The binder covers a surface of a PqqD family protein from unclassified Candidatus Tectomicrobia, where helices bearing both hydrophobic and charged side chains meet a glycine-rich loop. The binder is an antibody Fv with chains VH and VL. All structures and binding effects described here are computed, not measured.

Target sequence: MSDPDREKPRTRGEVLCREVDDGFILYDPLTEKVHSLNSSAAYVWDCLDGRLSLAEIAESMQAFPGAGGRDLLRDVLDAVEGFRREGLLLPPDGEAAQRPG

Starting design: VH: QVQLQQPGAELVKPGTSMKLSCKASGYTFTSGYIHWVKQRPGQGLEWIGMIRPDTDFIKYNENFKSKATLTVDKSSSTAYMQFSSLTSEDSAVYYCVREEFEPPMFIYWLDYWGQGTTLTVSS VL: DIVLTQSPASLAVSLGQRATISCRASESVTYRGDIFMHWYQQKPGQPPKLLIFRGSNLNSGIPVRFSGSGSRTDFTLTINPVEADDVATYYCHQNYDSPQTFGSGTKLEIK

The predicted pose of the binder on its target:
Amino acid sequence: MSDPDREKPRTRGEVLCREVDDGFILYDPLTEKVHSLNSSAAYVWDCLDGRLSLAEIAESMQAFPGAGGRDLLRDVLDAVEGFRREGLLLPPDGEAAQRPG
Amino acid sequence: QVQLQQPGAELVKPGTSMKLSCKASGYTFTSGYIHWVKQRPGQGLEWIGMIRPDTDFIKYNENFKSKATLTVDKSSSTAYMQFSSLTSEDSAVYYCVREEFEPPMFIYWLDYWGQGTTLTVSS
Amino acid sequence: DIVLTQSPASLAVSLGQRATISCRASESVTYRGDIFMHWYQQKPGQPPKLLIFRGSNLNSGIPVRFSGSGSRTDFTLTINPVEADDVATYYCHQNYDSPQTFGSGTKLEIK
């Protein structure tokens, strides 16, 4: 990711998120894939509305169980990169449709 | 295959400092934290701390903050734990441990342990 | 610090029978379905070996006769049936809060 203070990613609107007994799932109707999320990854997912930077998301997670003593910004960056790799995020604003392979 | 290579034994005098090594291979060294764990006979296991090799971010158990310093050398894929001013209470087996995680947030577990270094602090 | 209390401290079980080892956490180590409790086996002269992660997930290469269950504060490791190779000390481990802590261990013997 380029700049965690400036990048404000947004999820694709057609991806469905549902809480289940053991966490959360995302269903992507375009790929027909189901993705399992733990509660911290689901929180990050819910924050990806185009309004918050990755640094702001990481700061908001400071009080989560299991977060203590971890590099939270790095964890948020890794989670968002995972979402991007799965095609779950909108392209950044102003980017052309052209992508490298 | 994953390997965490540690020296089998180290014998040192009280009052000295010592650096224990943990050489990683068989996986991407920078992908997750390396943890250190102490085991004295009859005492079970004590978590010392963890370090993230790609950022040098460190978290210590408060009880070890003044005793141990964690470092990494990314070019050699080696983690180190350095002791200050050793005493007989530091005699123990010390493990370096790799974490595995899924997804990348703070859900992780300690999936591969080095063989441990038996440190003996004796005059 | 979260204290993990294992019981019993030692256990003697006949070959082919069930062994049950308990771990109680001083506070919940479960959050919204995520479990921060793990189990290790340690034989003399060897490092600990991961058996169960996240409460009930069997680690790769571990026989299915090992299982984990529980939530919140009360966790159980079950070995059924017990085999001679299972003579070891078993530890529970939490990483819900810092510092991470381990239980005091349960030594399993064959009687």

Numbering runs sequentially along each chain rather than following an antibody scheme, and residues without a VH or VL label belong to the target. Each mutant is made from, and compared with, the best design so far, called the template.

VH F101Y, in CDR-H3, leaves predicted affinity about the same. Neither ring makes a steady contact with the target, so the added hydroxyl appears to have no partner. The starting design remains the template.

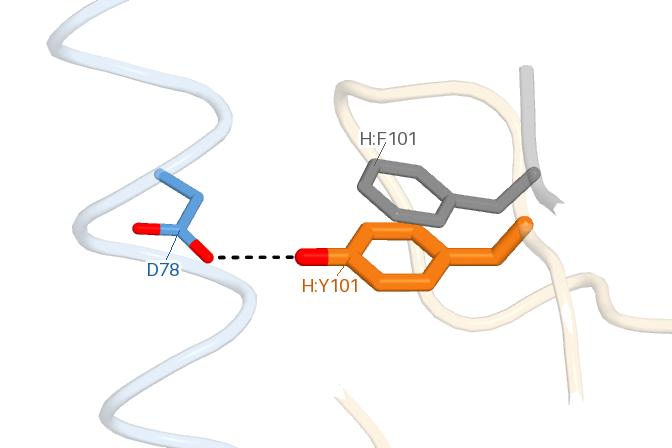
VH F101Y is shown near D78, with the old side chain gray, the new one orange and the target blue. Dashes in these pictures mark polar contacts in a single prediction; some don't hold up in repeat predictions, and the text doesn't count them.

VH Y33M with VL Y31F and VL Y96T gives a predicted loss. The methionine still meets R70 but lacks the tyrosine's hydrogen bond to the D71 backbone. VL F31 retains F64 and P65 but loses S39, and VL T96 retains P65 without the backbone hydrogen bond to G66. Any of these losses could contribute.

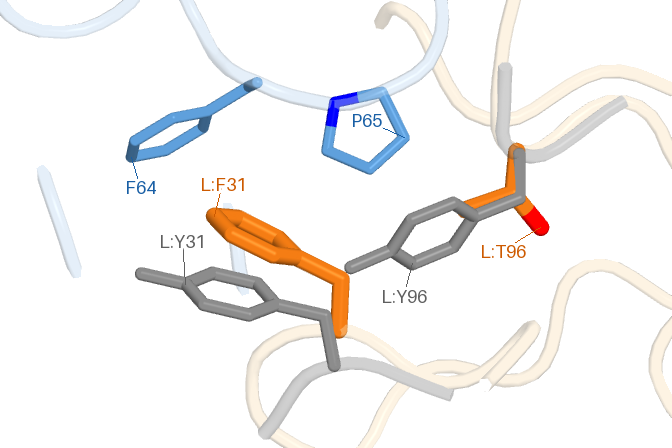
VL Y31F and VL Y96T are shown with F64 and P65, the old binder overlaid on the new pose.

VH T55S, in CDR-H2, scores level with the template and is not kept. Both side chains hydrogen-bond to D71, suggesting that the threonine methyl adds little here.

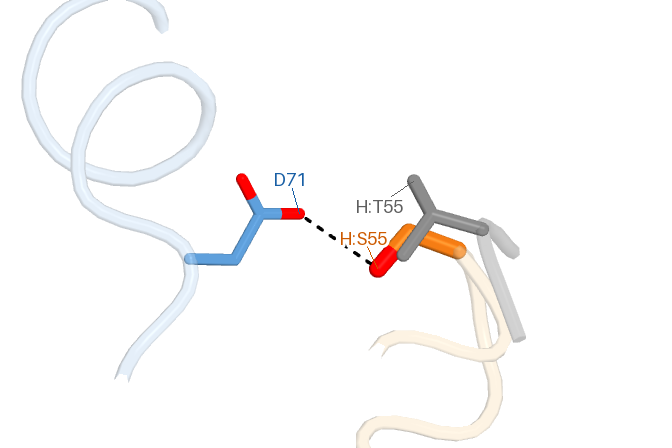
VH T55S is shown beside D71.

With VH E99Y, predicted affinity decreases sharply. This CDR-H3 glutamate forms a salt bridge with R70, and the mutant cannot be placed reliably on the target. A bulky, neutral ring probably fails to replace the charge pairing.

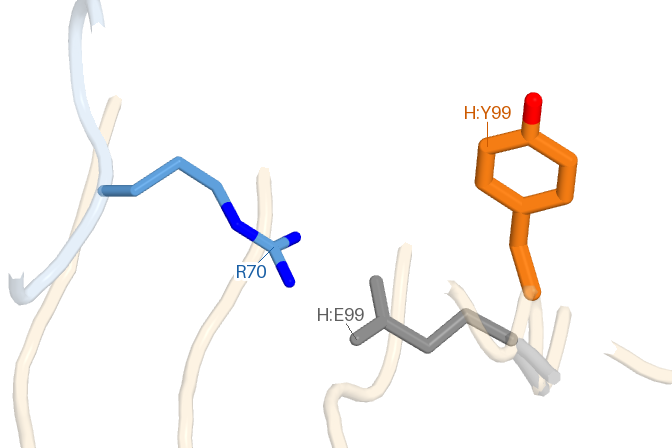
VH E99Y is shown with R70, the mutant overlaid on the template's pose.

VH P104S, in CDR-H3, gives a predicted gain and becomes the template. Proline rests against A79, whereas serine makes a backbone-to-backbone hydrogen bond with N38. Removing the ring frees an amide and may let the loop settle differently: VH F101 now reaches D75 and D78, while VH M105 leaves S40, A41 and V44 and meets S36.

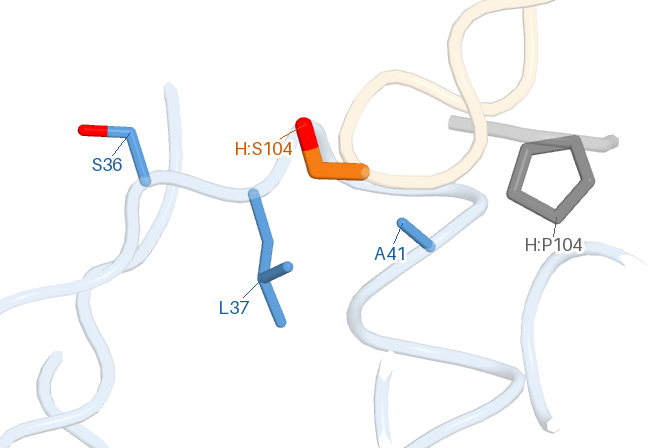
VH P104S is shown with S36, L37 and A41, the old binder overlaid on the new pose.

VH F101H scores below this template. The phenylalanine lies against D75 and D78, but the smaller, more polar histidine holds no steady contact. Backbone hydrogen bonds from VH S104 and VH M105 to N38 also disappear, so the effect may spread along the loop.

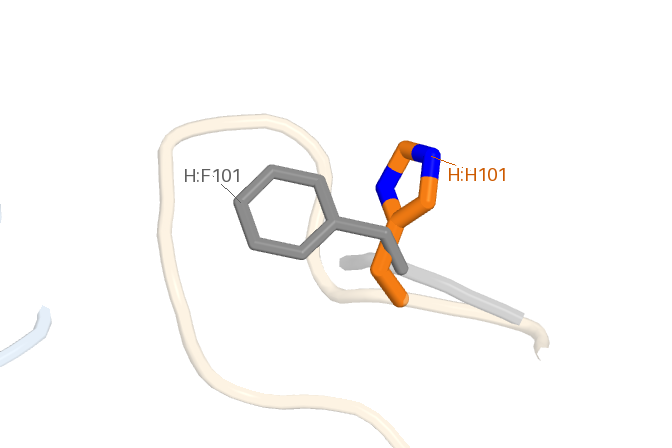
VH F101H is shown with the old binder overlaid on the new pose and no target residue near enough to draw.

Predicted affinity is also lower for VL F36L with VL Y96H, in CDR-L1 and CDR-L3. Both positions still touch P65, and the histidine preserves the backbone hydrogen bond with G66. The contacts do not explain this loss.

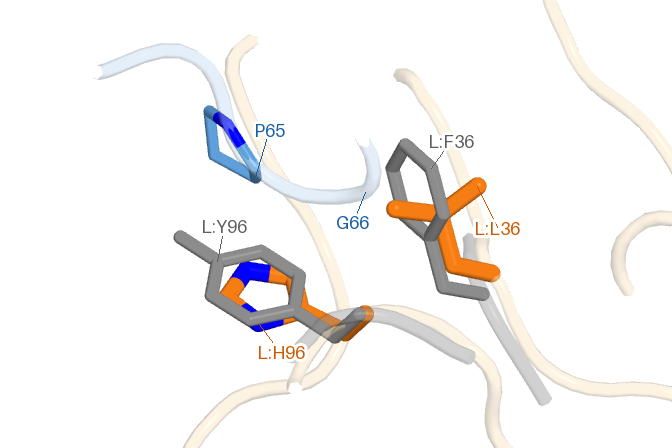
VL Y96H and VL F36L are shown with P65 and G66.

Combining VH D54G, VH Y108F and VL D34M produces a large predicted loss, with no dependable model of the complex. In the template, VH D54 pairs with R74, VH Y108 lies against R70, and VL D34 hydrogen-bonds to N38 and S39. Removing carboxylates from these polar sites is a plausible cause, although no single change is isolated.

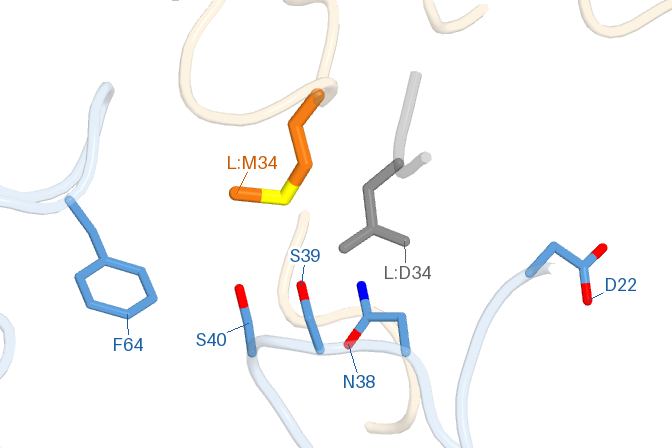
VL D34M is shown among D22, N38, S39, S40 and F64.

VH D54N together with VL F36L lowers predicted affinity. The neutral amide gives up the salt bridge and only grazes R74, while the leucine makes marginal contact with P65 and G66. A new salt bridge from VH R52 to D75 apparently does not compensate.

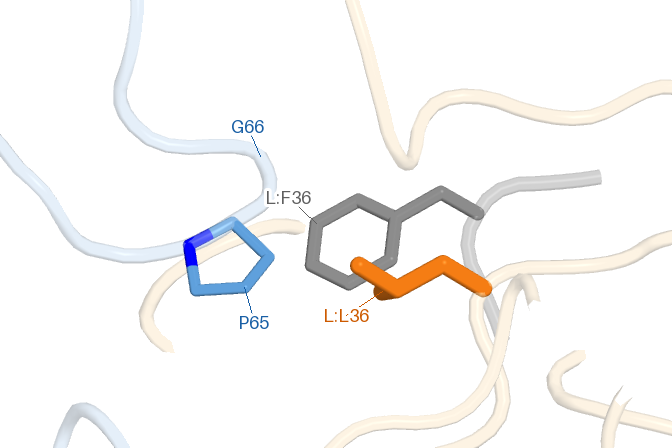
VL F36L is shown beside P65 and G66.

For VH F57N, in CDR-H2, predicted affinity increases, and the change is carried forward. Phenylalanine lies across G69, R70 and D71; asparagine stays against D71 and hydrogen-bonds to the backbone of G69 and D71. The exposed peptide groups of this target loop seem better served by a small amide than by a nonpolar ring. Nearby, VH R52 switches its salt bridge from D78 to D75 and escapes the like charge of R74.

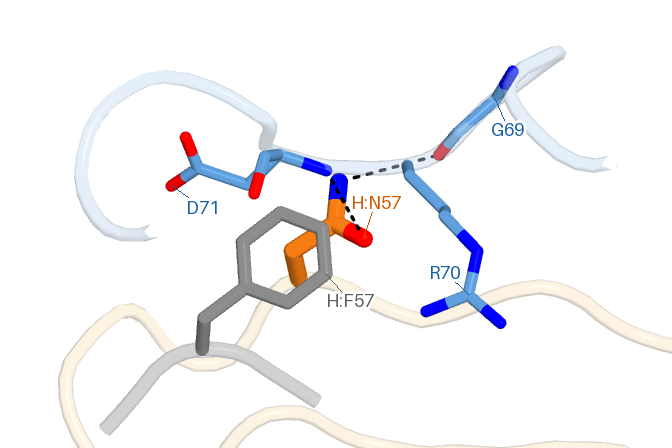
VH F57N is shown with G69, R70 and D71.

VH F101K with VL F36V scores far below the template. Lysine replaces ring packing on D75 with a salt bridge, but valine loses hold of P65. The binder shifts, and VH N57 loses its hydrogen bond to G69. An added charge pair thus does not ensure a predicted gain when the surrounding fit changes.

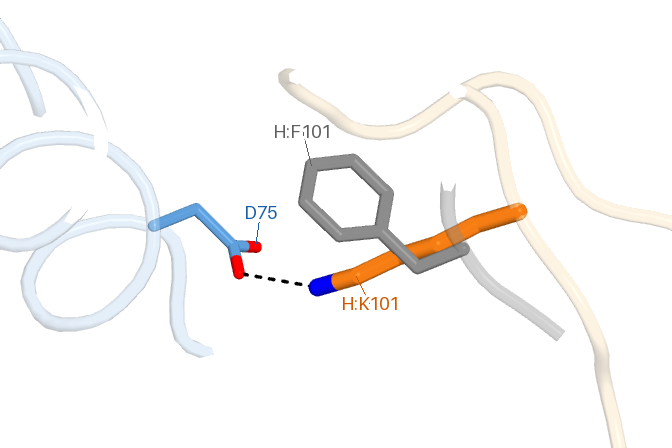
VH F101K is shown with D75, the old binder overlaid on the new pose.

Pairing VH T55S with VH F101Y yields a predicted gain, and both enter the template. Serine keeps the hydrogen bond to D71 with less packing, and tyrosine only brushes D75 and D78, where phenylalanine rested on D75. Elsewhere, VH N57 meets R70 and VH S104 meets A79. These contacts do not clearly explain the gain. Each change alone is neutral in the starting design, so their pairing or the intervening changes may matter.

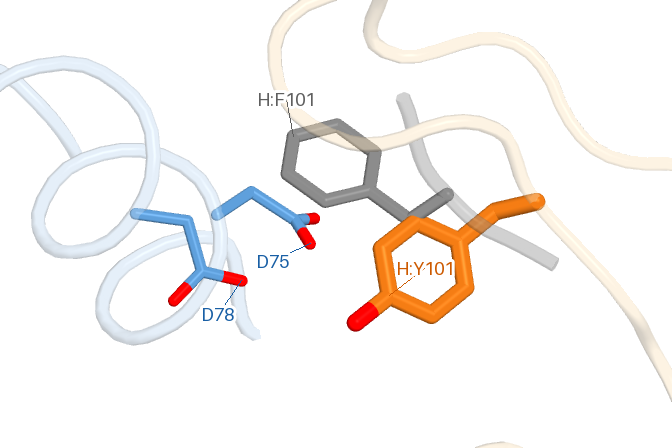
VH F101Y is shown near D75 and D78.

With VH Y33V, VL R32N and VL D34L, predicted affinity is much lower, and no reliable binding pose emerges. The template uses VH Y33 against R70 and the D71 backbone, VL R32 in a salt bridge with E19, and VL D34 in a hydrogen bond to N38. Valine and leucine side chains cannot hydrogen-bond, and asparagine has no charge, but their separate effects are unresolved.

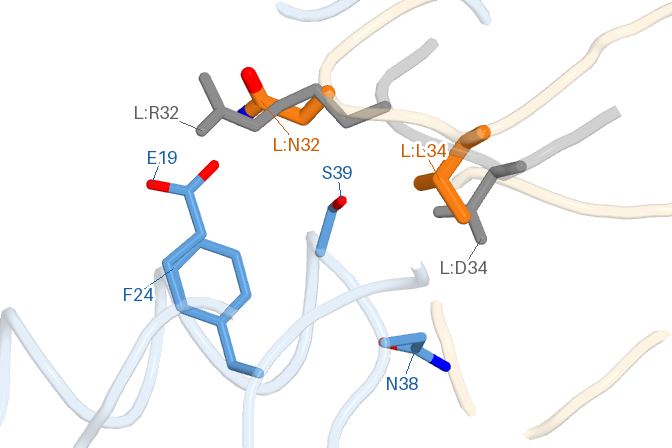
VL R32N and VL D34L are shown with E19, F24, N38 and S39.

The mutant carrying VH S104P, VH Y108D and VL R32P scores above the template and replaces it. The restored VH proline touches A41 and F83 as well as A79, a nonpolar patch suited to its ring. VH D108 trades the tyrosine's contacts with R70 and D75 for a hydrogen bond to N38. VL P32 gives up the E19 salt bridge and scarcely reaches the target. Since serine is favored over proline in the starting design, either the preference at VH 104 depends on its neighbors or the other changes outweigh a cost.

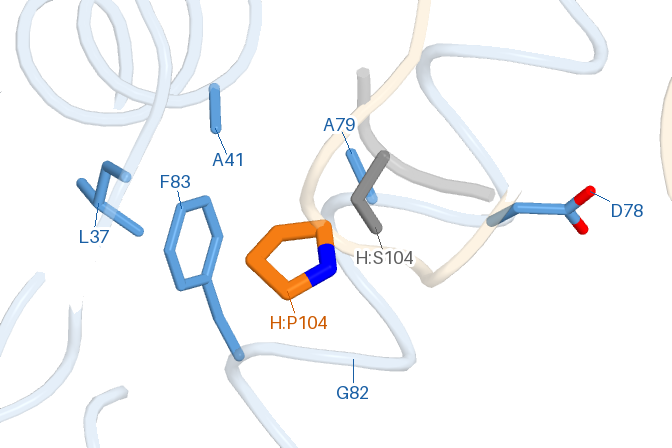
VH S104P is shown with L37, A41, D78, A79, G82 and F83.

VH D108F with VL Y31I and VL N95Y decreases predicted affinity. Phenylalanine returns to R70 and D75 at the expense of the N38 hydrogen bond. Isoleucine keeps P65 but exchanges S39 and F64 for N38. VL Y95 lies against G66, which asparagine only grazes, and hydrogen-bonds to R70. These additions apparently fail to offset the losses, which include the salt bridge from VH R52 to D78.

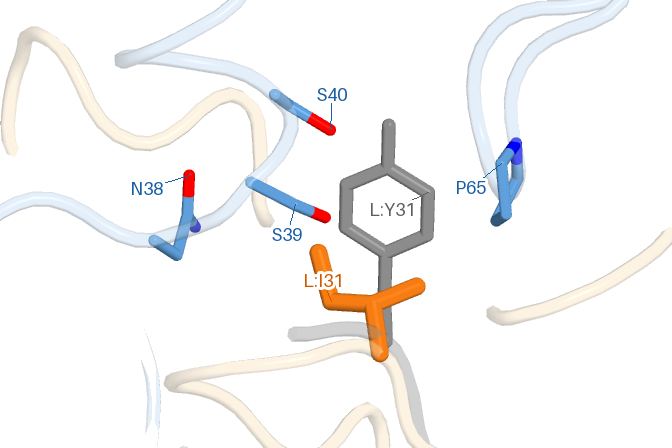
VL Y31I is shown with N38, S39, S40 and P65, the old binder overlaid on the new pose.

VH P104Y results in a predicted loss. Tyrosine keeps F83 and reaches H35, L37, G82 and E86, hydrogen-bonding to H35, but leaves A41 and A79. VH Y101 loses its hydrogen bond to D78, and VH P103 its packing there. The large ring may displace a loop that accommodates proline or serine more easily.

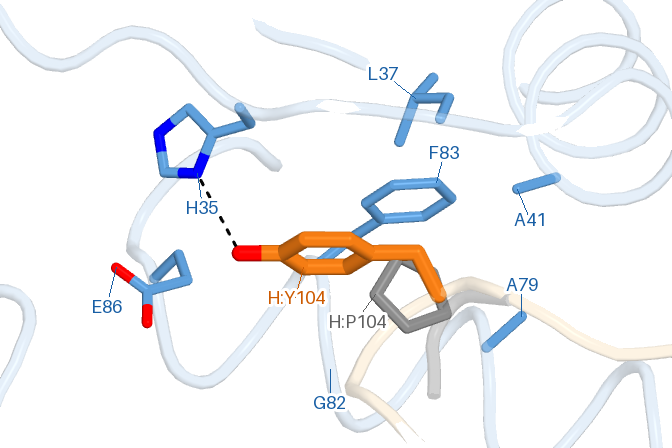
VH P104Y is shown with H35, L37, A41, A79, G82, F83 and E86.

The best design overall carries VH T55S, VH F57N, VH F101Y, VH Y108D and VL R32P, with VH 104 back at its original proline. Its predicted affinity is much higher than that of the starting design, and its interface is modelled with confidence.

Final design: VH: QVQLQQPGAELVKPGTSMKLSCKASGYTFTSGYIHWVKQRPGQGLEWIGMIRPDSDNIKYNENFKSKATLTVDKSSSTAYMQFSSLTSEDSAVYYCVREEYEPPMFIDWLDYWGQGTTLTVSS VL: DIVLTQSPASLAVSLGQRATISCRASESVTYPGDIFMHWYQQKPGQPPKLLIFRGSNLNSGIPVRFSGSGSRTDFTLTINPVEADDVATYYCHQNYDSPQTFGSGTKLEIK

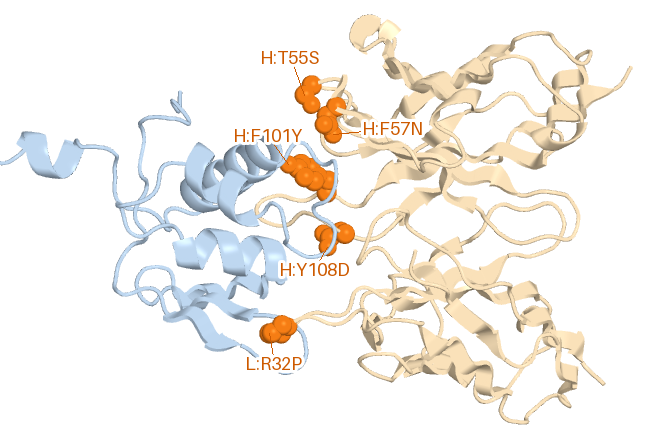
The final complex is shown with the target pale blue, the binder pale orange and side chains that differ from the start as orange spheres.

Against this target, the predictions favor polar partners for the loop from G69 to D71: an acid at VH 99 facing R70, asparagine at VH 57 for the backbone, a small hydroxyl at VH 55, and the retained VH Y33. On the helices, VH R52 pairs with D75 and D78, VH F106 covers V44, M61 and A79, and the models prefer phenylalanine or tyrosine at VH 101 and a compact residue at VH 104. N38 and S39 take hydrogen bonds from VH D108 and VL D34, while aromatic rings at VL 31, 36 and 96 surround P65.

Single changes argue against tyrosine at VH 99 or VH 104 and histidine at VH 101. Less directly, combined changes argue against shrinking VL F36, replacing VH Y33, or removing the acids at VH 54 and VL 34. The salt bridge to E19 appears dispensable, and extra contacts are not favored when they unsettle those that CDR-H3 already makes.